User: How does a nanobody grip a site that mixes greasy helical surface with lysines and histidines? The target is a DUF1934 domain-containing protein from Eubacteriales.

Target sequence: MKHLSFKGKISEGSSKTNISHKFTVCDNAKRLVIGFSYYPKEVEAAHSLELIENGLEKYNIESDNPSQFLPINNLLTLSFDENGKYRGACHRHPNEQTIIISDEKSTPGIINKQMEAGEWDAVLNVHFAGCEVEYSIEIEEETL

Starting nanobody: EVQLVESGGGLVQAGGSLRLSCVASGIPLVLFILAWYRQPPGNERDWVATIEDDDTEYADSVKGRFTVSRDNAKNTLYLQMNSLEPEDTATYYCWDEIAEIWGQGTLVTVSS

Predicted complex (target, then binder):
């Protein structure tokens, strides 16, 4: 059983970016078990309000109560490539997830097919980062 | 005061089309990232499509068949569903991904 760990930080304003984390999967792998987390989930209230008010000004929208949209949340997800070919994506809101990749019983959003040895990529999709975000990707390769 | 209300669901035969609408009140859609999710009977909610500004993203199972769009003047999000299959049967939800606000859902049933 092989274990890999990736950790990093995302700057505010890194929205709409993707970050590559390449790793090797062995010939006898049966499935991957991925632990994915990031913090914070919620953007701090005063900064959230600042971001909302800036957006309202940008679009010339008046609001009597911009605090009604609080809290706003960071959103990071994972997608995967297997030997340069798309293997699926886990577009979900929880900032702590377990993702399973296998031939038959993968987490929804992942393509079920026989595991191929080679170079894989765990791609961090930064949909929105309203503050600095720390993330962790823990990959366990299971064999029979 | 803040509401997302889905409509346009119904019964359709396989190969058919439907257009879903999500009307927002109290929330200007242009400020947020908007998505469609679906919950098949007896299963968890699955992501379908996301739109931010003019950028769209789709779950692999719906690419080429579904199109997400919005009308900022009407504060309305749309999902055009073509070439429907029985596995598309689900309750469809409109969702604001950043504020985490969602609607009550609209049921789509695709018969074979």
């Amino acid at each position: 059983m092989k274990h890999l760990s990736f950790k990093g930080k995302i700057s505010e304003g890194s929205s709409k970016t993707n970050i590559s984390h390449k790793f090797t999967v062995c010939d006898n792998a049966k499935r991957l078990v991925i632990g994915f987390s990031y913090y914070p989930k919620e953007v701090e209230a005063a900064h959230s309000l600042e971001l909302i008010e800036n957006g309202l000004e940008k679009y010339n929208i008046e609001s009597d109560n911009p605090s009604q949209f609080l809290p706003i949340n960071n959103l990071l997800t994972l997608s995967f490539d297997e030997n340069g070919k798309y293997r699926g994506a886990c577009h979900r809101h929880p900032n702590e997830q377990t993702i399973i990749i296998s031939d038959e019983k993968s987490t929804p959003g992942i393509i079920n097919k026989q595991m191929e040895a080679g170079e894989w990529d765990a791609v961090l999709n930064v949909h929105f980062a309203g503050c600095e975000v720390e993330y962790s990707i823990e990959i366990e390769e299971e064999t029979l | 005061e803040v509401q997302l209300v889905e409509s346009g669901g119904g019964l359709v035969q396989a190969g058919g089309s439907l257009r879903l609408s999500c009307v927002a009140s109290g929330i200007p859609l242009v400020l947020f990232i908007l998505a469609w999710y679906r919950q098949p009977p007896g299963n968890e909610r699955d992501w379908v499509a996301t739109i931010e500004d003019d950028d769209t993203e789709y779950a692999d199972s719906v690419k080429g068949r579904f199109t997400v769009s919005r009308d900022n003047a009407k504060n309305t999000l749309y999902l055009q569903m073509n070439s429907l299959e029985p596995e598309d049967t689900a309750t469809y939800y409109c969702w604001d991904e950043i504020a985490e606000i969602w609607g009550q859902g609209t049921l789509v049933t695709v018969s074979s």

Expert: It has to cover the nonpolar surface while supplying partners for polar groups that lose their water on binding. All structures and outcomes here are computed, and none has been measured. Each design is compared with the incumbent, the best so far. Numbering runs sequentially along each chain, without an antibody scheme.

User: What does A99H do in CDR3?

Expert: It is strongly disfavored by the calculation. The binder's Ala99 only grazes target Phe69, Pro71 and Asn73. Histidine lies against Phe69 and hydrogen bonds to its backbone, so the cost may come from fitting a ring into a small space.

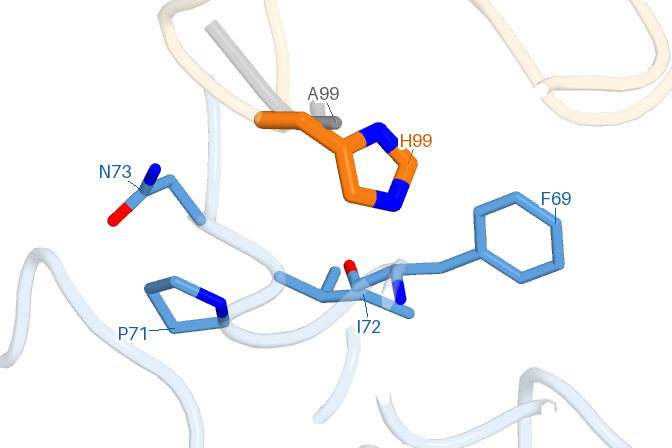
A99H beside target Phe69, Pro71 and Asn73, with the old side chain gray, the new one orange and target residues blue. In every panel, a dashed line is a polar contact in that particular model; the text goes by what most predictions agree on, which may be fewer bonds.

User: And E97Q, in the same loop?

Expert: That is a large predicted loss. The binder's Glu97 rests on target Leu75 and His91 and hydrogen bonds to His91 and His93. Glutamine yields no reliable model of the complex. Since the two are nearly the same shape, the carboxylate probably matters.

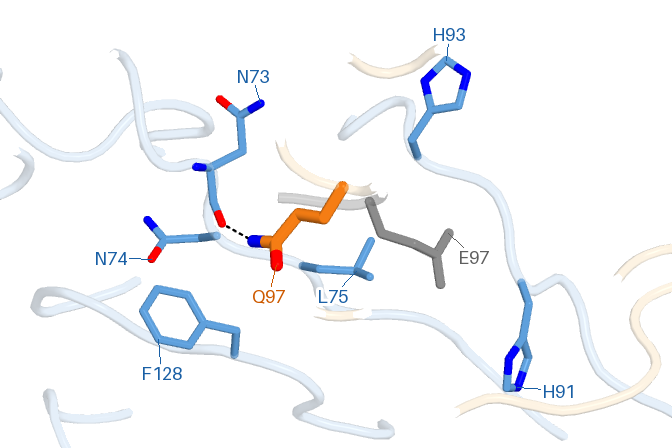
E97Q with target Leu75, His91 and His93.

User: What about L31F in CDR1?

Expert: It is predicted to be strongly deleterious. The binder's Leu31 nestles against Gly55, Leu56 and Tyr59 of a target helix. With phenylalanine, the binder's placement is uncertain; a rigid ring may not fit there.

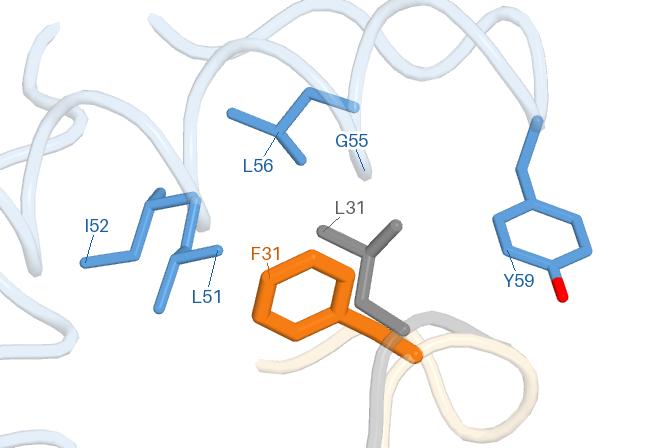
L31F with target Gly55, Leu56 and Tyr59.

User: How does W95Y fare in CDR3?

Expert: It is favored by the calculation and becomes the incumbent. Both rings lie against target His93, but the binder's Phe32 now reaches target Ile52, and its Ile101 reaches target Phe69. A smaller side chain may let the loops settle better.

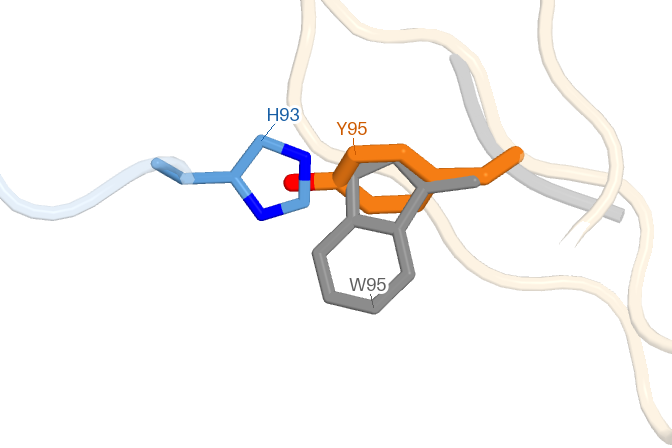
W95Y beside target His93.

User: And Y95D at that same position?

Expert: This is a predicted gain, and the aspartate is carried forward. A hydrogen bond to target His93 replaces the ring packing, and the binder's Glu100 also meets that histidine. The new Phe32 and Ile101 contacts vanish, which suggests that a short polar partner for His93 is worth more.

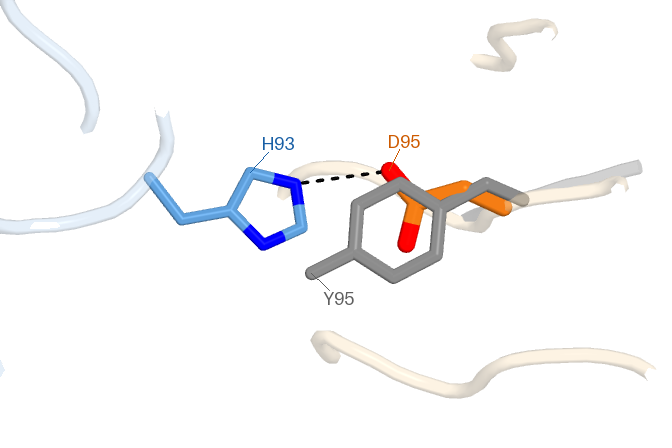
Y95D beside target His93.

User: What happens with G26R in CDR1?

Expert: The swap is predicted to be neutral, so the incumbent stays. Glycine and arginine both merely brush target Gln68 and Phe69, as expected at the rim of an interface.

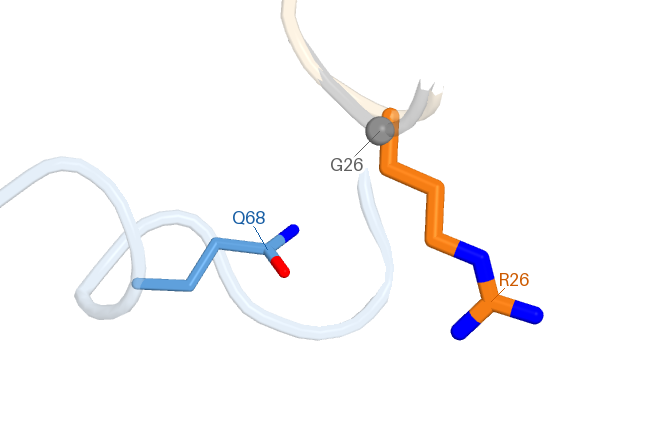
G26R near target Gln68.

User: What about E100N in CDR3?

Expert: The calculation strongly disfavors it. The binder's Glu100 forms a salt bridge with target Lys41 and lies against Asn73 and His93. Asparagine offers only a hydrogen bond to His93. It is both shorter and uncharged, and this design alone cannot separate those effects.

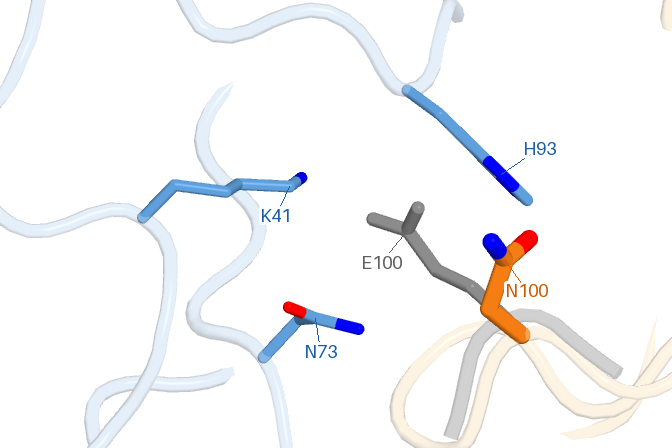
E100N with target Lys41, Asn73 and His93.

User: And D53N in CDR2?

Expert: It brings a large predicted loss. The binder's Asp53 makes a salt bridge with target Lys16, whereas asparagine only skims target Tyr59. Losing touch with the lysine is a likely cause.

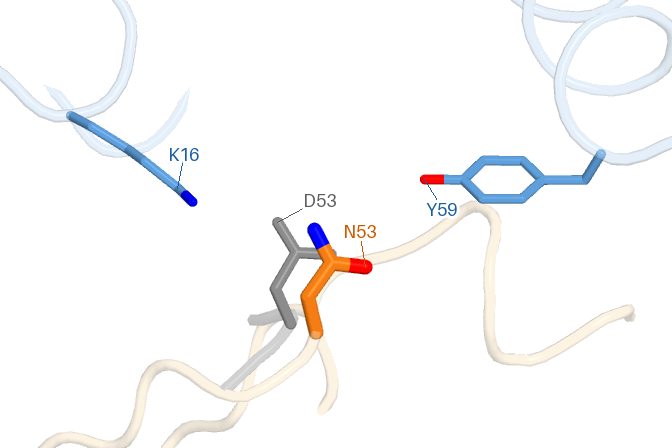
D53N with target Lys16 and Tyr59.

User: Back in CDR1, what does L31G do?

Expert: It is strongly disfavored by the calculation. Glycine gives up the leucine's packing on the target helix, leaving only a faint contact with Tyr59. The binder's Ile33 also leaves target His127, although its Glu52 gains a salt bridge to target Lys16. Position 31 seems to need enough side chain to cover the helix.

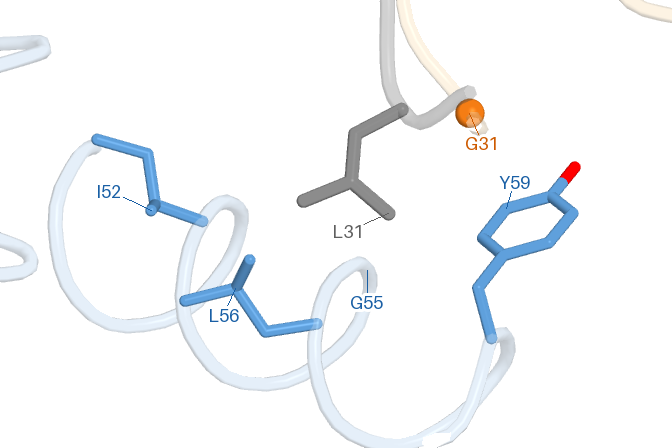
L31G with target Gly55, Leu56 and Tyr59.

User: How about L34M + E52D, in CDR1 and CDR2?

Expert: The pair is predicted to be beneficial, and both swaps enter the incumbent. Where the binder's Glu52 just rested against target Lys16, Asp52 forms a salt bridge, and the binder's Thr50 gains a hydrogen bond to target His91. Neither residue at binder position 34 holds a lasting target contact. The salt bridge is a plausible explanation, but neither swap appears alone, so credit cannot be assigned.

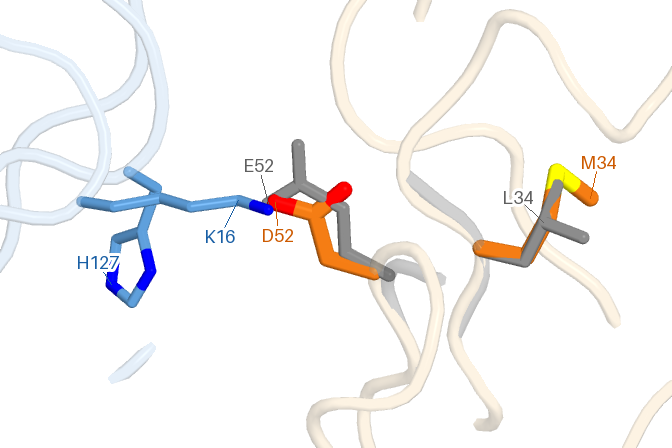
L34M + E52D with target Lys16 and His127.

User: What does D95N do in CDR3?

Expert: The calculation shows essentially no change, and Asp95 stays. Asparagine keeps the hydrogen bond to target His93. The binder's Tyr37 also engages His93, while its Thr50 loses the bond to target His91. Hydrogen bonding appears to count for more than charge here.

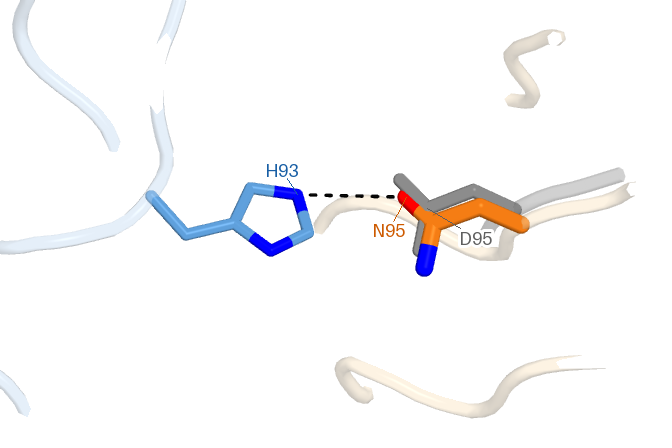
D95N beside target His93.

User: And P28F + I98M, in CDR1 and CDR3?

Expert: Together they give a large predicted loss, and the nanobody docks differently. The binder's Pro28 sits on target Ile61 and Phe69; phenylalanine trades Ile61 for Ile52, Gly55 and Leu56. The binder's Ile98 lies on target Phe128 and hydrogen bonds to Asn73 through its backbone; methionine instead meets target Leu75, Thr77, His91 and His93. Either swap could drive the shift.

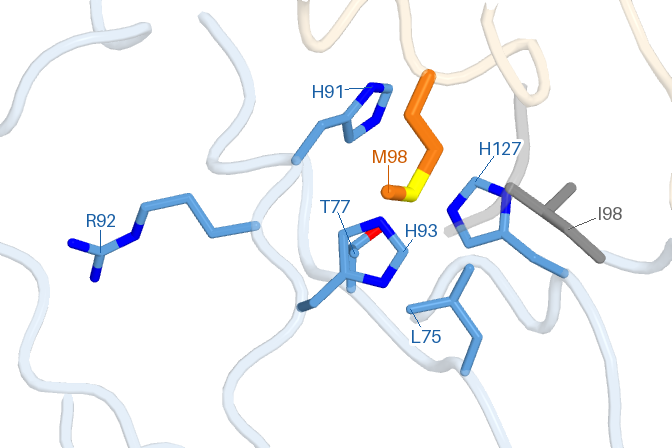
I98M with target Leu75, Thr77, His91 and His93, the old binder overlaid on the new pose.

User: What about P28W alone?

Expert: It is predicted to be strongly deleterious. Tryptophan touches the same target residues as phenylalanine did, and the binding orientation again changes. One large ring here is enough to disturb the model, perhaps through its bulk or the loss of proline's constraint on the loop.

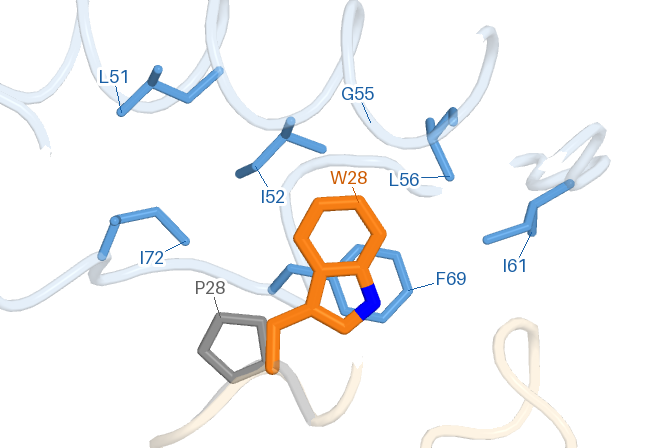
P28W with target Ile52, Gly55, Leu56 and Phe69, the old binder overlaid on the new pose.

User: How does E100Q fare?

Expert: It is a predicted loss. Glutamine still lies against target Asn73 and His93, but the salt bridge to Lys41 becomes a hydrogen bond. Elsewhere, the binder's Tyr37 and Ile98 gain contacts while its Val2 and Thr50 lose some. With length preserved, the missing charge is the likely cost.

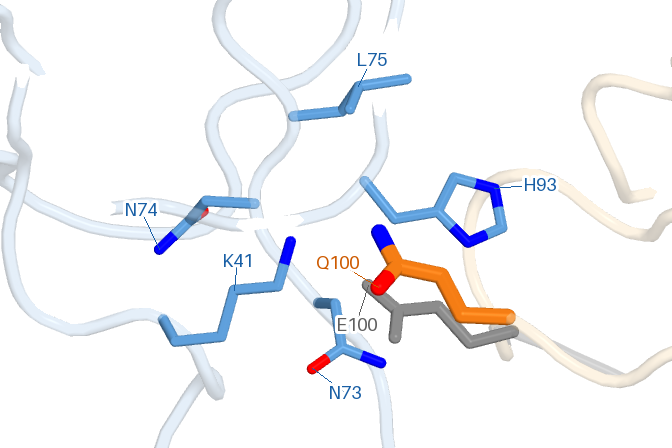
E100Q with target Lys41, Asn73 and His93.

User: And E100D?

Expert: That swap is predicted to be neutral, and Glu100 stays. Like asparagine, aspartate only hydrogen bonds to target His93, so contacts do not explain why it fares so much better. Negative charge in this region seems to matter even without a direct bridge to target Lys41.

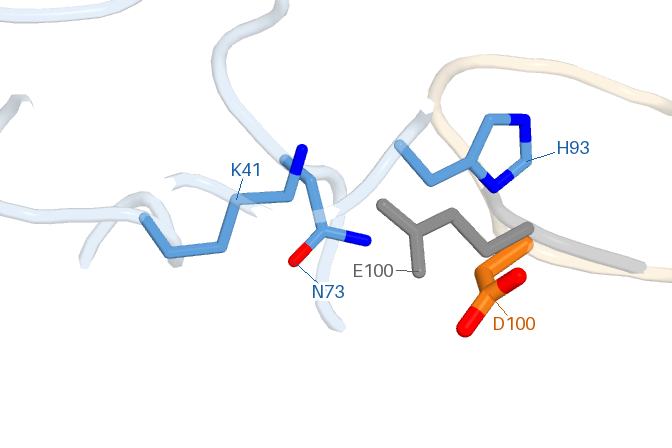
E100D with target Lys41, Asn73 and His93.

User: What about I33F + A99V, in CDR1 and CDR3?

Expert: The calculation disfavors the pair. The binder's Phe33 lies on target His127 as isoleucine did, and its Val99 presses on target Phe69, which alanine only grazed. Other contacts shift: binder Leu31 moves from target Tyr59 to Phe69, and binder Phe32 from Phe69 to Ile72. Added bulk may displace CDR1, though either swap could be responsible.

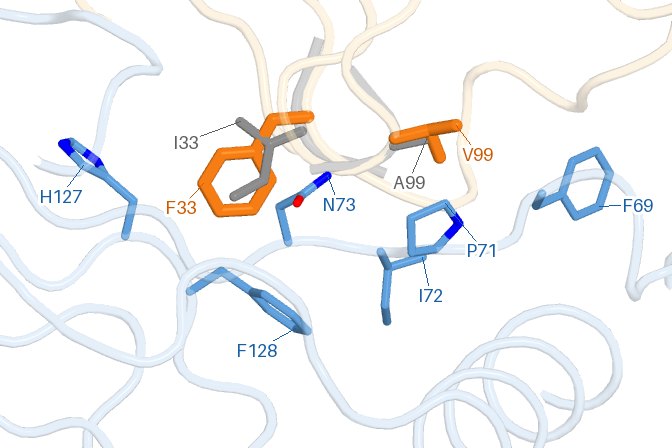
I33F + A99V with target Phe69, Pro71, Asn73 and His127.

User: And D53T + I98Q, in CDR2 and CDR3?

Expert: There is no appreciable predicted gain or loss, so the incumbent stands. The binder's Thr53 replaces the salt bridge to target Lys16 with a hydrogen bond, keeping a link that asparagine lost. Its Gln98 retains isoleucine's backbone bonds to target Asn73 and its packing on Phe128. Preserving these contacts may be enough, although the two swaps could offset each other.

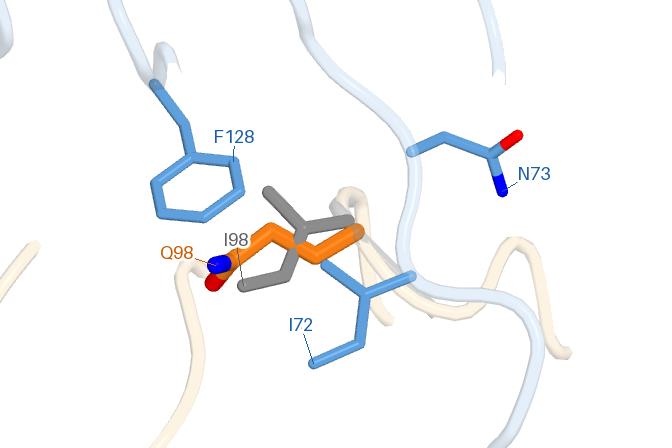
D53T + I98Q, showing position 98 with target Ile72, Asn73 and Phe128.

User: What does L31Q do?

Expert: It is predicted to be deleterious. Glutamine covers the same target helix residues as leucine and also reaches Ile52, hydrogen bonding to its backbone, while the binder's Thr50 loses its bond to target His91. Burying an amide on this mostly nonpolar patch probably costs more than the new bond repays.

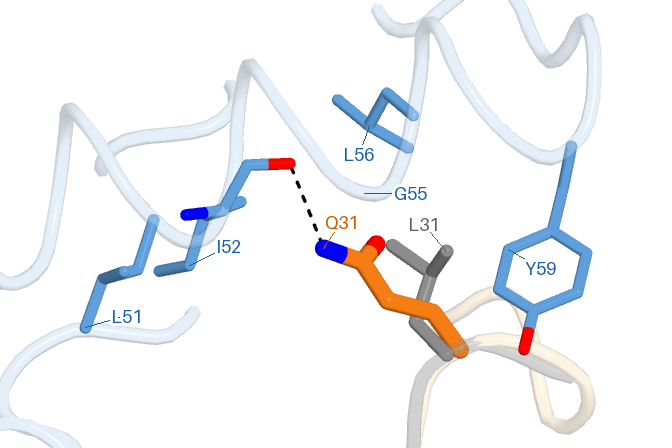
L31Q with target Ile52, Gly55, Leu56 and Tyr59.

User: Which design is best overall?

Expert: The one carrying L34M + E52D + W95D. It is a large predicted gain over the start, with a confidently modelled interface.

Its sequence: EVQLVESGGGLVQAGGSLRLSCVASGIPLVLFIMAWYRQPPGNERDWVATIDDDDTEYADSVKGRFTVSRDNAKNTLYLQMNSLEPEDTATYYCDDEIAEIWGQGTLVTVSS

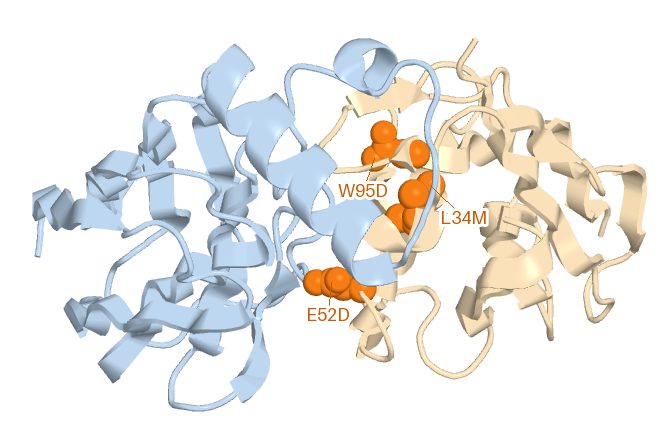
The whole final complex, with the target pale blue, the binder pale orange and side chains that differ from the start as orange spheres.

User: So what does this target want from a binder?

Expert: The predictions favor a snug nonpolar CDR1 against the target helices, with leucine at binder position 31 and proline at 28. Around target His91, His93 and Lys41, they favor glutamate at binder position 97, either acid at 100, and a short hydrogen-bonding residue, aspartate or asparagine, at 95. In the best model, binder Asp52, Asp53 and Asp55 surround target Lys16, and the backbone of binder residue 98 pairs with target Asn73.

The predictions argue against large rings at binder positions 28 and 31, glycine or glutamine at 31, extra bulk at 99, and the amide swaps at 53, 97 and 100. Extra contacts alone do not make a better predicted binder here; fit and well-placed polar groups appear to matter more.